Scientist: A tyrosine on one of the target's strands lies against two aromatic rings from the binder. The target is fructose-bisphosphate aldolase from Rossellomorea, possibly just one domain, and the binder is a 94-residue minibinder.

Target: MHISRGAVISYINDEEYKELSTEGLDHPSKNDFRKFTFTLNIEHSEDVIKRDITFPDDQVWKKTIDTIDGQKRYWVGKGNEQNNEDENVVTYYREFIFYSKGLTNKDIKKALNTIEFEVYIETEVGTPTEETYRVGDYIEVPSQSGH

Starting design: SRKPLLTEEEAREVIREILRAFRRDAYEGFTILFKYASRMTKRLFRAIFEALNYLLPRKAEGPGGNMTDEEEEEYLEEFMRIFREDMAEIRRRQ

Computed backbone of the complex, before any changes:
Amino acid sequence: MHISRGAVISYINDEEYKELSTEGLDHPSKNDFRKFTFTLNIEHSEDVIKRDITFPDDQVWKKTIDTIDGQKRYWVGKGNEQNNEDENVVTYYREFIFYSKGLTNKDIKKALNTIEFEVYIETEVGTPTEETYRVGDYIEVPSQSGH
Amino acid sequence: SRKPLLTEEEAREVIREILRAFRRDAYEGFTILFKYASRMTKRLFRAIFEALNYLLPRKAEGPGGNMTDEEEEEYLEEFMRIFREDMAEIRRRQ
């Protein structure tokens, strides 16, 4: 079994900001918003007889970011996933834009570390594999954002 | 996967589309890649997936961090080299 992943927190561009509702925010700016992007690829052998992979749904992501300080912080998200039983590759992509004003990178990472992916793989021979992966452990934050 | 693998002409077109879409929007690039996952070898798919993840934080830095036209062509040729190696291996085992 091979697992690849990416997790990035970034600032948003002008086009993304123009599409956001900022009603009710105090002196909003583009730099008050950031985007989280997460990717996952799981590859396994053909001798798998059972595969059970649990992905967080949109409400899990929303609740997680909104719970940091009880303020609405999740704004908009989108994703793509493929988990076809007859394929040996499983893929997951999630991104969302959130209101980050007043949050530290530590606050964000701590919250995202409560989100877990559970992977169960059973082969014809050998012991079943059961693994849990925490999202926050892999987050990269660009050091030279242009705002 | 039961679907036939991409031909060389198809692979070049699909990979270029993935790279160009990624330069516009990471979501678009990954979406196209995932669409063709079952028509690639695992080695090729993994190489592209890992390259896009490597490029993602750079793209997030702003327009200057995004993949250039030169880098796009360099990545395309590297992926086509992997494709040809994998096709040659498949043919040799037949």

How do they meet?

Colleague: That tyrosine is Tyr93, and the rings are Tyr27 and Phe30 in the binder's second helix. Its third helix crosses neighboring target strands. Every structure and outcome here is computed, not measured.

Scientist: What happens with Phe30 to Met and Glu61 to Gln?

Colleague: The mutant is predicted to bind more weakly. Met30 still meets the target's Thr39 and Tyr93, but perhaps fits less snugly than a ring. Gln61 only grazes the target's Pro142, where Glu61 rested, and the binder's Phe34 loses its backbone hydrogen bond to the target's Gln82.

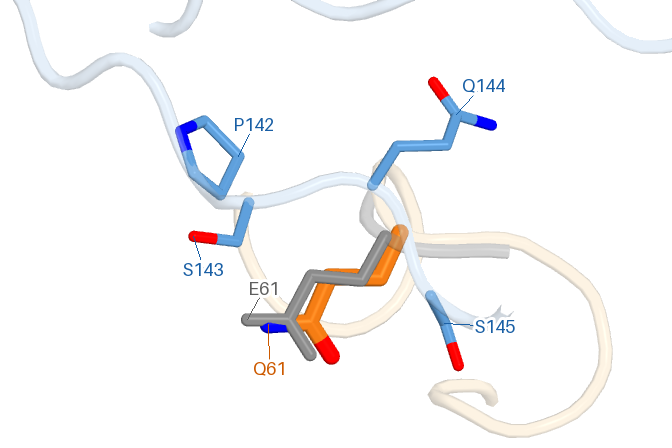
Glu61 to Gln near Pro142, Ser143 and Gln144, with the old side chain gray, the new one orange and target residues blue. Throughout, dashed lines are the polar contacts of just the one model drawn; the text goes by what most predictions agree on, which may be fewer bonds.

Scientist: And Asp25 to Glu with Leu56 to Phe?

Colleague: Computed binding goes down sharply, and no reliable bound structure emerges. Asp25, in a loop, forms a salt bridge with the target's Lys78, while Leu56, in the third helix, rests on the target's Val8 and Thr37. Both replacements are larger and might not fit.

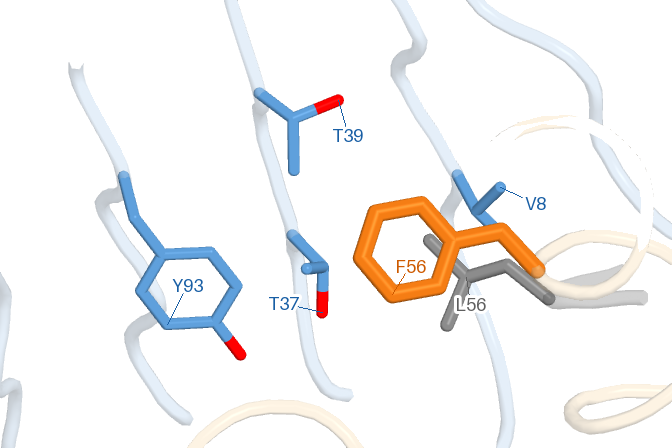
Leu56 to Phe beside the target's Val8, Thr37 and Thr39.

Scientist: Suppose Tyr27 and Phe30 both change to Met?

Colleague: That is computed to be highly unfavorable. The mutant's placement is uncertain, but it removes both rings from the target's Tyr93, including the one covering Lys78 and Gly79. Flexible chains may be poor substitutes for two flat surfaces.

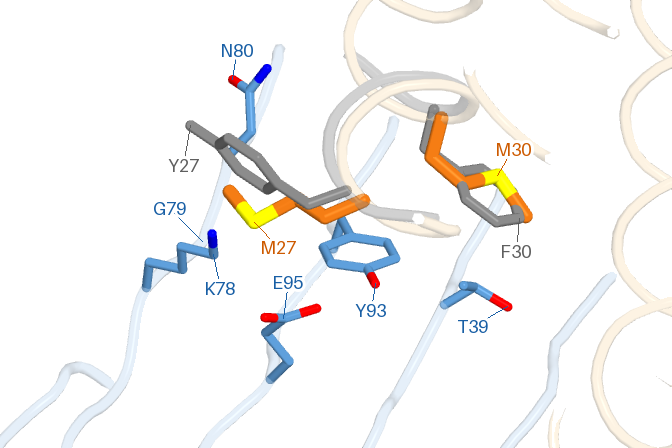
Tyr27 to Met and Phe30 to Met around the target's Thr39, Lys78, Gly79 and Tyr93.

Scientist: How about Phe30 to His and Asn53 to Tyr?

Colleague: The mutant is inferior by the score. His30 keeps the target's Tyr93 but loses Thr39. In the third helix, Tyr53 trades a hydrogen bond to Thr39 for one to the target's Glu140, and lies against Gly6 and Val8. Its bulk may displace its neighbors, since the binder's Leu56 leaves Val8 and Glu50 loses its bond to the target's Ser4.

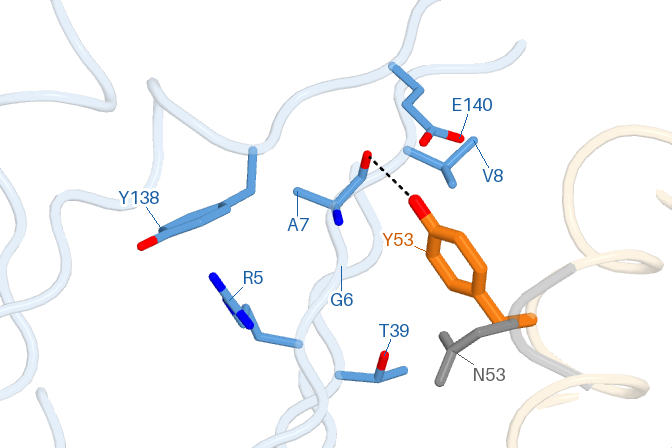
Asn53 to Tyr among the target's Gly6, Val8, Thr39 and Glu140.

Scientist: What do Phe49 to Tyr and Pro57 to Ala do?

Colleague: They are predicted to weaken binding. Phe49, in the third helix, covers the target's Ser4, Thr39, Leu40 and Asn41. Tyr49 adds hydrogen bonds to Ser4 and Thr39 but leaves Leu40. Ala57 hardly reaches the target's Val8, which proline touched, and Phe34 comes away from the target's Tyr92 and Tyr93. The new bonds apparently don't repay the lost packing.

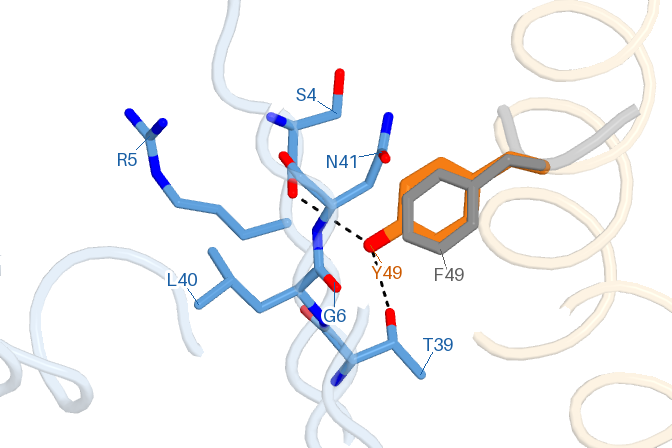
Phe49 to Tyr over the target's Ser4, Thr39, Leu40 and Asn41.

Scientist: And Phe30 to Val with Leu56 to Ile?

Colleague: This mutant is predicted to bind much more weakly. Val30 loses the target's Thr39, Ile56 loses Val8, and Tyr27 gives up its backbone hydrogen bond to the target's Tyr93. Both new side chains branch near the backbone, which may limit their reach and suits helices less well.

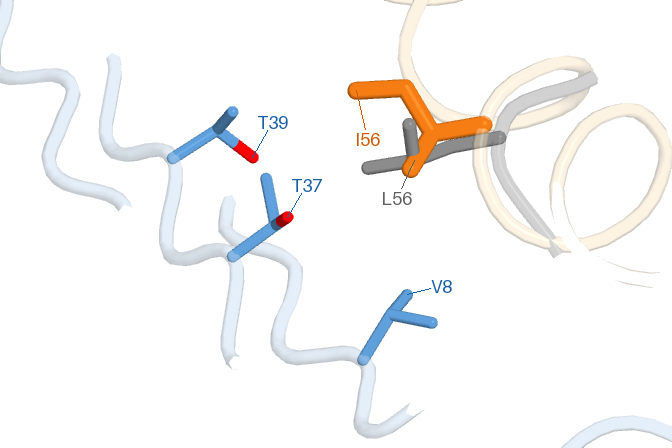
Leu56 to Ile beside the target's Val8, Thr37 and Thr39.

Scientist: What about Arg46 to Gln and Phe49 to Asn?

Colleague: Computed binding goes down a long way, with no dependable model of the complex. Arg46, in the third helix, leans on the target's His2 and forms a salt bridge with Glu43. Glutamine lacks that charge, and asparagine lacks Phe49's broad surface. Either loss could be responsible.

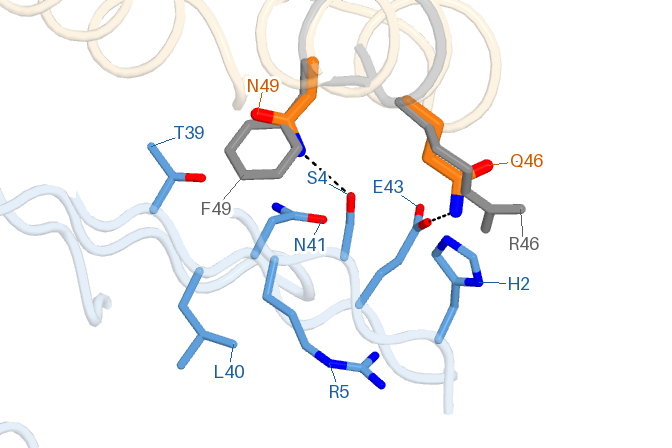
Arg46 to Gln and Phe49 to Asn near the target's His2, Ser4, Asn41 and Glu43.

Scientist: Take Tyr27 to Phe with Phe34 to Met.

Colleague: The mutant is predicted to bind more tightly and replaces the start as the best design so far. Phe27 retains the tyrosine's contacts. Met34, in the second helix, keeps the target's Asn80, Thr91, Tyr92 and Tyr93 and adds packing against Glu81 and Gln82, though the backbone bond to Gln82 goes. A flexible chain may follow these strands more closely. Phe49 also reaches the target's Thr91.

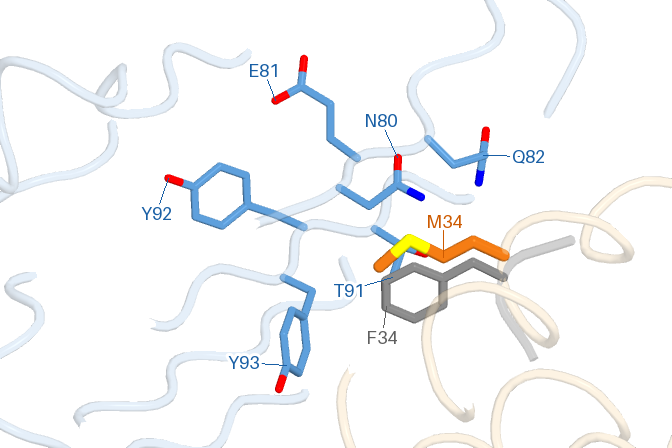
Phe34 to Met among the target's Asn80, Glu81, Gln82, Thr91, Tyr92 and Tyr93.

Scientist: On that design, what follows from Phe49 to His and Glu50 to Pro?

Colleague: The result is far inferior by the score. His49 hydrogen bonds to the target's Ser4 but loses Thr39 and Thr91. Pro50 touches Ser4 without glutamate's hydrogen bond and may distort the third helix. Met34 also slips off the target's Tyr92 and Tyr93.

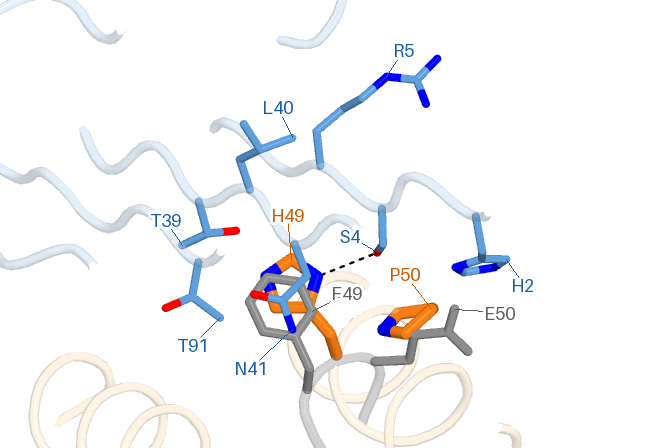
Phe49 to His and Glu50 to Pro near the target's Ser4, Thr39, Asn41 and Thr91.

Scientist: And Ser38 to Gly with Leu56 to Thr?

Colleague: The pair is predicted to weaken binding greatly, and the binder's position becomes uncertain. Ser38, in a loop, hydrogen bonds to the target's Glu87, partly through a side chain that glycine lacks. Threonine offers the target's Val8 and Thr37 less nonpolar surface than leucine. Both changes could contribute.

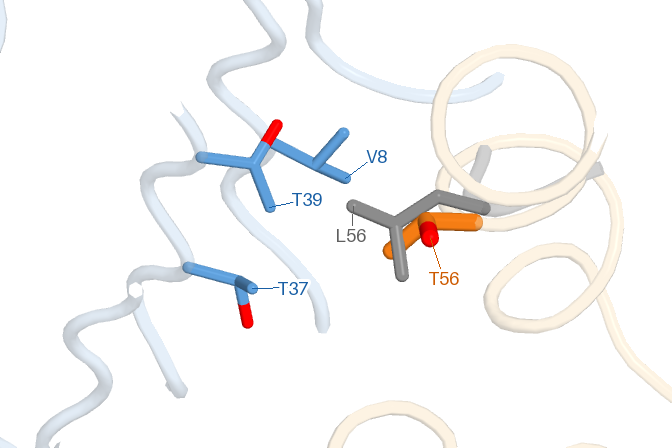
Leu56 to Thr, overlaid on the earlier design's pose, beside the target's Val8, Thr37 and Thr39.

Scientist: How do Ala26 to Phe and Phe27 to Val fare?

Colleague: They are computed to be strongly unfavorable. Ala26 only brushes the target's Tyr93, whereas Phe26 extends to Val8 and Thr37. Val27 picks up the target's Glu95 but loses Gly79 and the backbone bond to Tyr93, and Lys42 loses its hydrogen bond to the target's His44. Moving the ring one position seems to unsettle the wider interface.

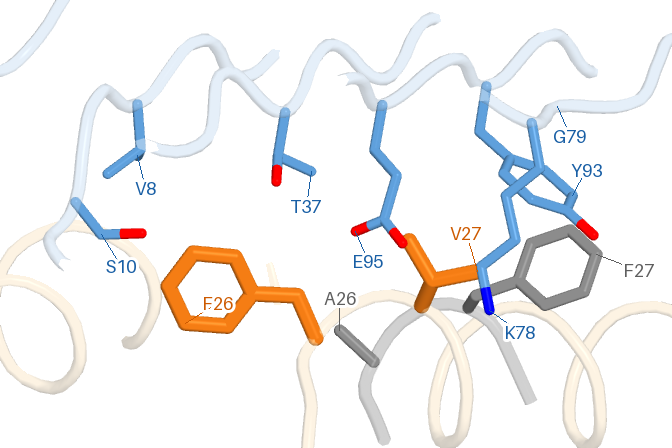
Ala26 to Phe and Phe27 to Val around the target's Val8, Thr37, Lys78, Gly79 and Tyr93.

Scientist: What about Phe27 to His with Phe49 to Met?

Colleague: Computed binding goes down steeply, leaving no trustworthy arrangement to inspect. A smaller, more polar ring replaces the one on the target's Lys78, Gly79 and Tyr93, and a flexible chain replaces the one over Thr39 and Leu40. Both patches may prefer a larger flat face.

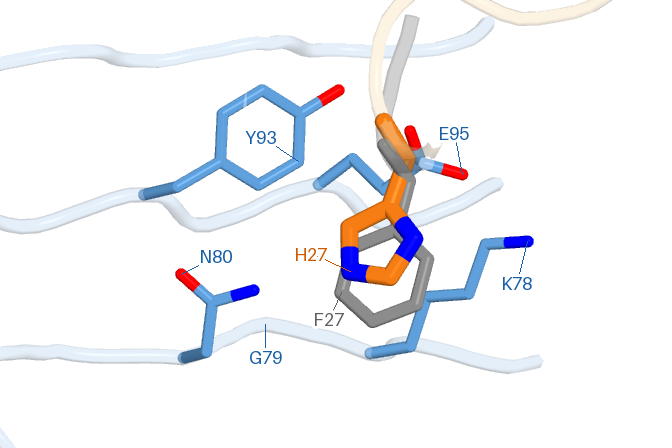
Phe27 to His beside the target's Lys78, Gly79 and Tyr93.

Scientist: And Arg2 to Lys with Phe27 to Tyr?

Colleague: Predicted binding is about unchanged, so the best design so far keeps Arg2 and Phe27. Either loop residue at position 2 only skims the target's Asp86, and Tyr27 makes the same contacts as phenylalanine. The hydroxyl seems unimportant, which suggests that Met34 drives the earlier gain.

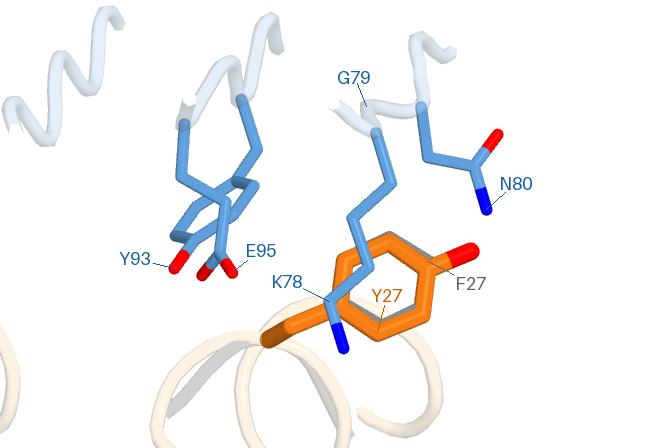
Phe27 to Tyr beside the target's Lys78, Gly79 and Tyr93.

Scientist: What comes of Ala37 to Gln and Phe45 to Gln?

Colleague: The mutant is superior by the score and becomes the best design so far. At the end of the second helix, Gln37 exchanges alanine's contact with the target's Gln82 for a hydrogen bond to Thr91. In the third, Gln45 hydrogen bonds to the target's Asn41, which the ring merely lay against. Amides plausibly suit these polar partners, though neither mutation can be credited alone.

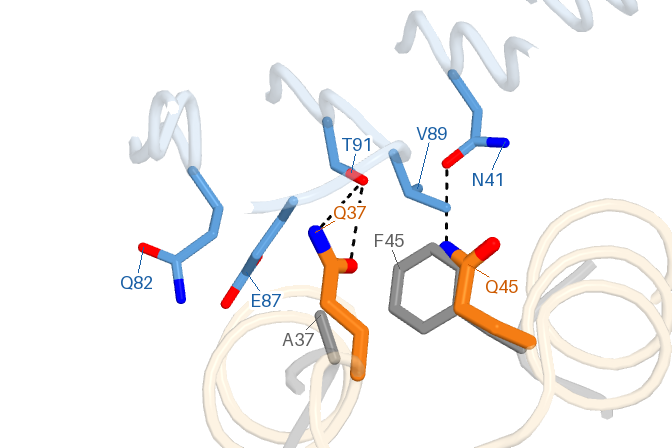
Ala37 to Gln and Phe45 to Gln near the target's Asn41, Gln82 and Thr91.

Scientist: And Glu50 to Gln with Glu61 to Arg?

Colleague: Computed binding stays roughly level, and neither mutation is kept. Gln50 preserves the hydrogen bond to the target's Ser4, so charge seems dispensable there. Arg61 makes only glancing contact around the target's Pro142.

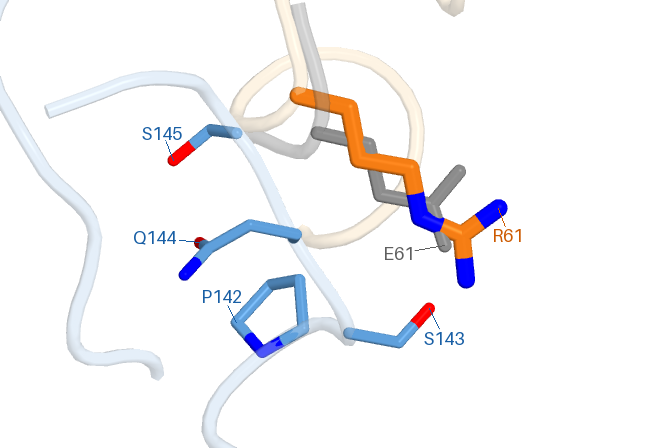
Glu61 to Arg near the target's Pro142, Ser143 and Ser145.

Scientist: Which design comes out best overall?

Colleague: The one combining Tyr27 to Phe, Phe34 to Met, Ala37 to Gln and Phe45 to Gln. It is predicted to bind far more tightly than the start, with a confidently modelled interface.

Final design: SRKPLLTEEEAREVIREILRAFRRDAFEGFTILMKYQSRMTKRLQRAIFEALNYLLPRKAEGPGGNMTDEEEEEYLEEFMRIFREDMAEIRRRQ

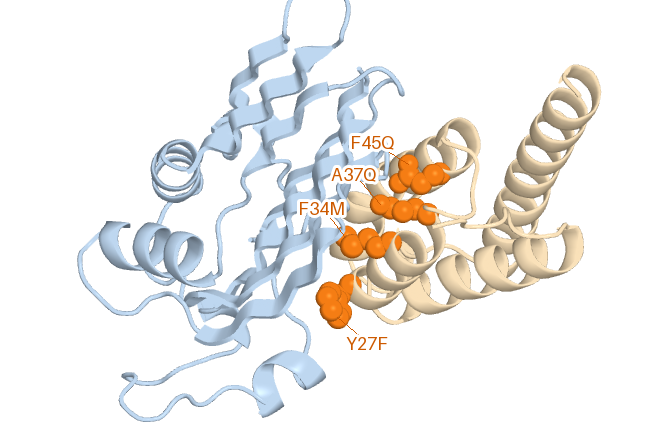
The final complex, with the target pale blue, the binder pale orange and side chains that differ from the start as orange spheres.

Scientist: So what does this target want?

Colleague: The predictions favor nonpolar packing across its strands, supported by well-placed hydrogen bonds. On the binder, that means Phe or Tyr at 27 and Phe at 30 against the target's Tyr93, Met34 beside them, Phe49 over the target's Thr39 and Leu40, and Leu56 on Val8. Gln37 and Gln45 suit the target's Thr91 and Asn41, and Glu or Gln at 50 serves Ser4. The best design also retains the salt bridges from Asp25 and Arg46, while positions 2 and 61 look more tolerant.

The predictions disfavor smaller or more flexible replacements for the rings at 27, 30 and 49, reshaping Leu56, and proline at 50. Because the mutations come in pairs, those individual preferences remain inferences.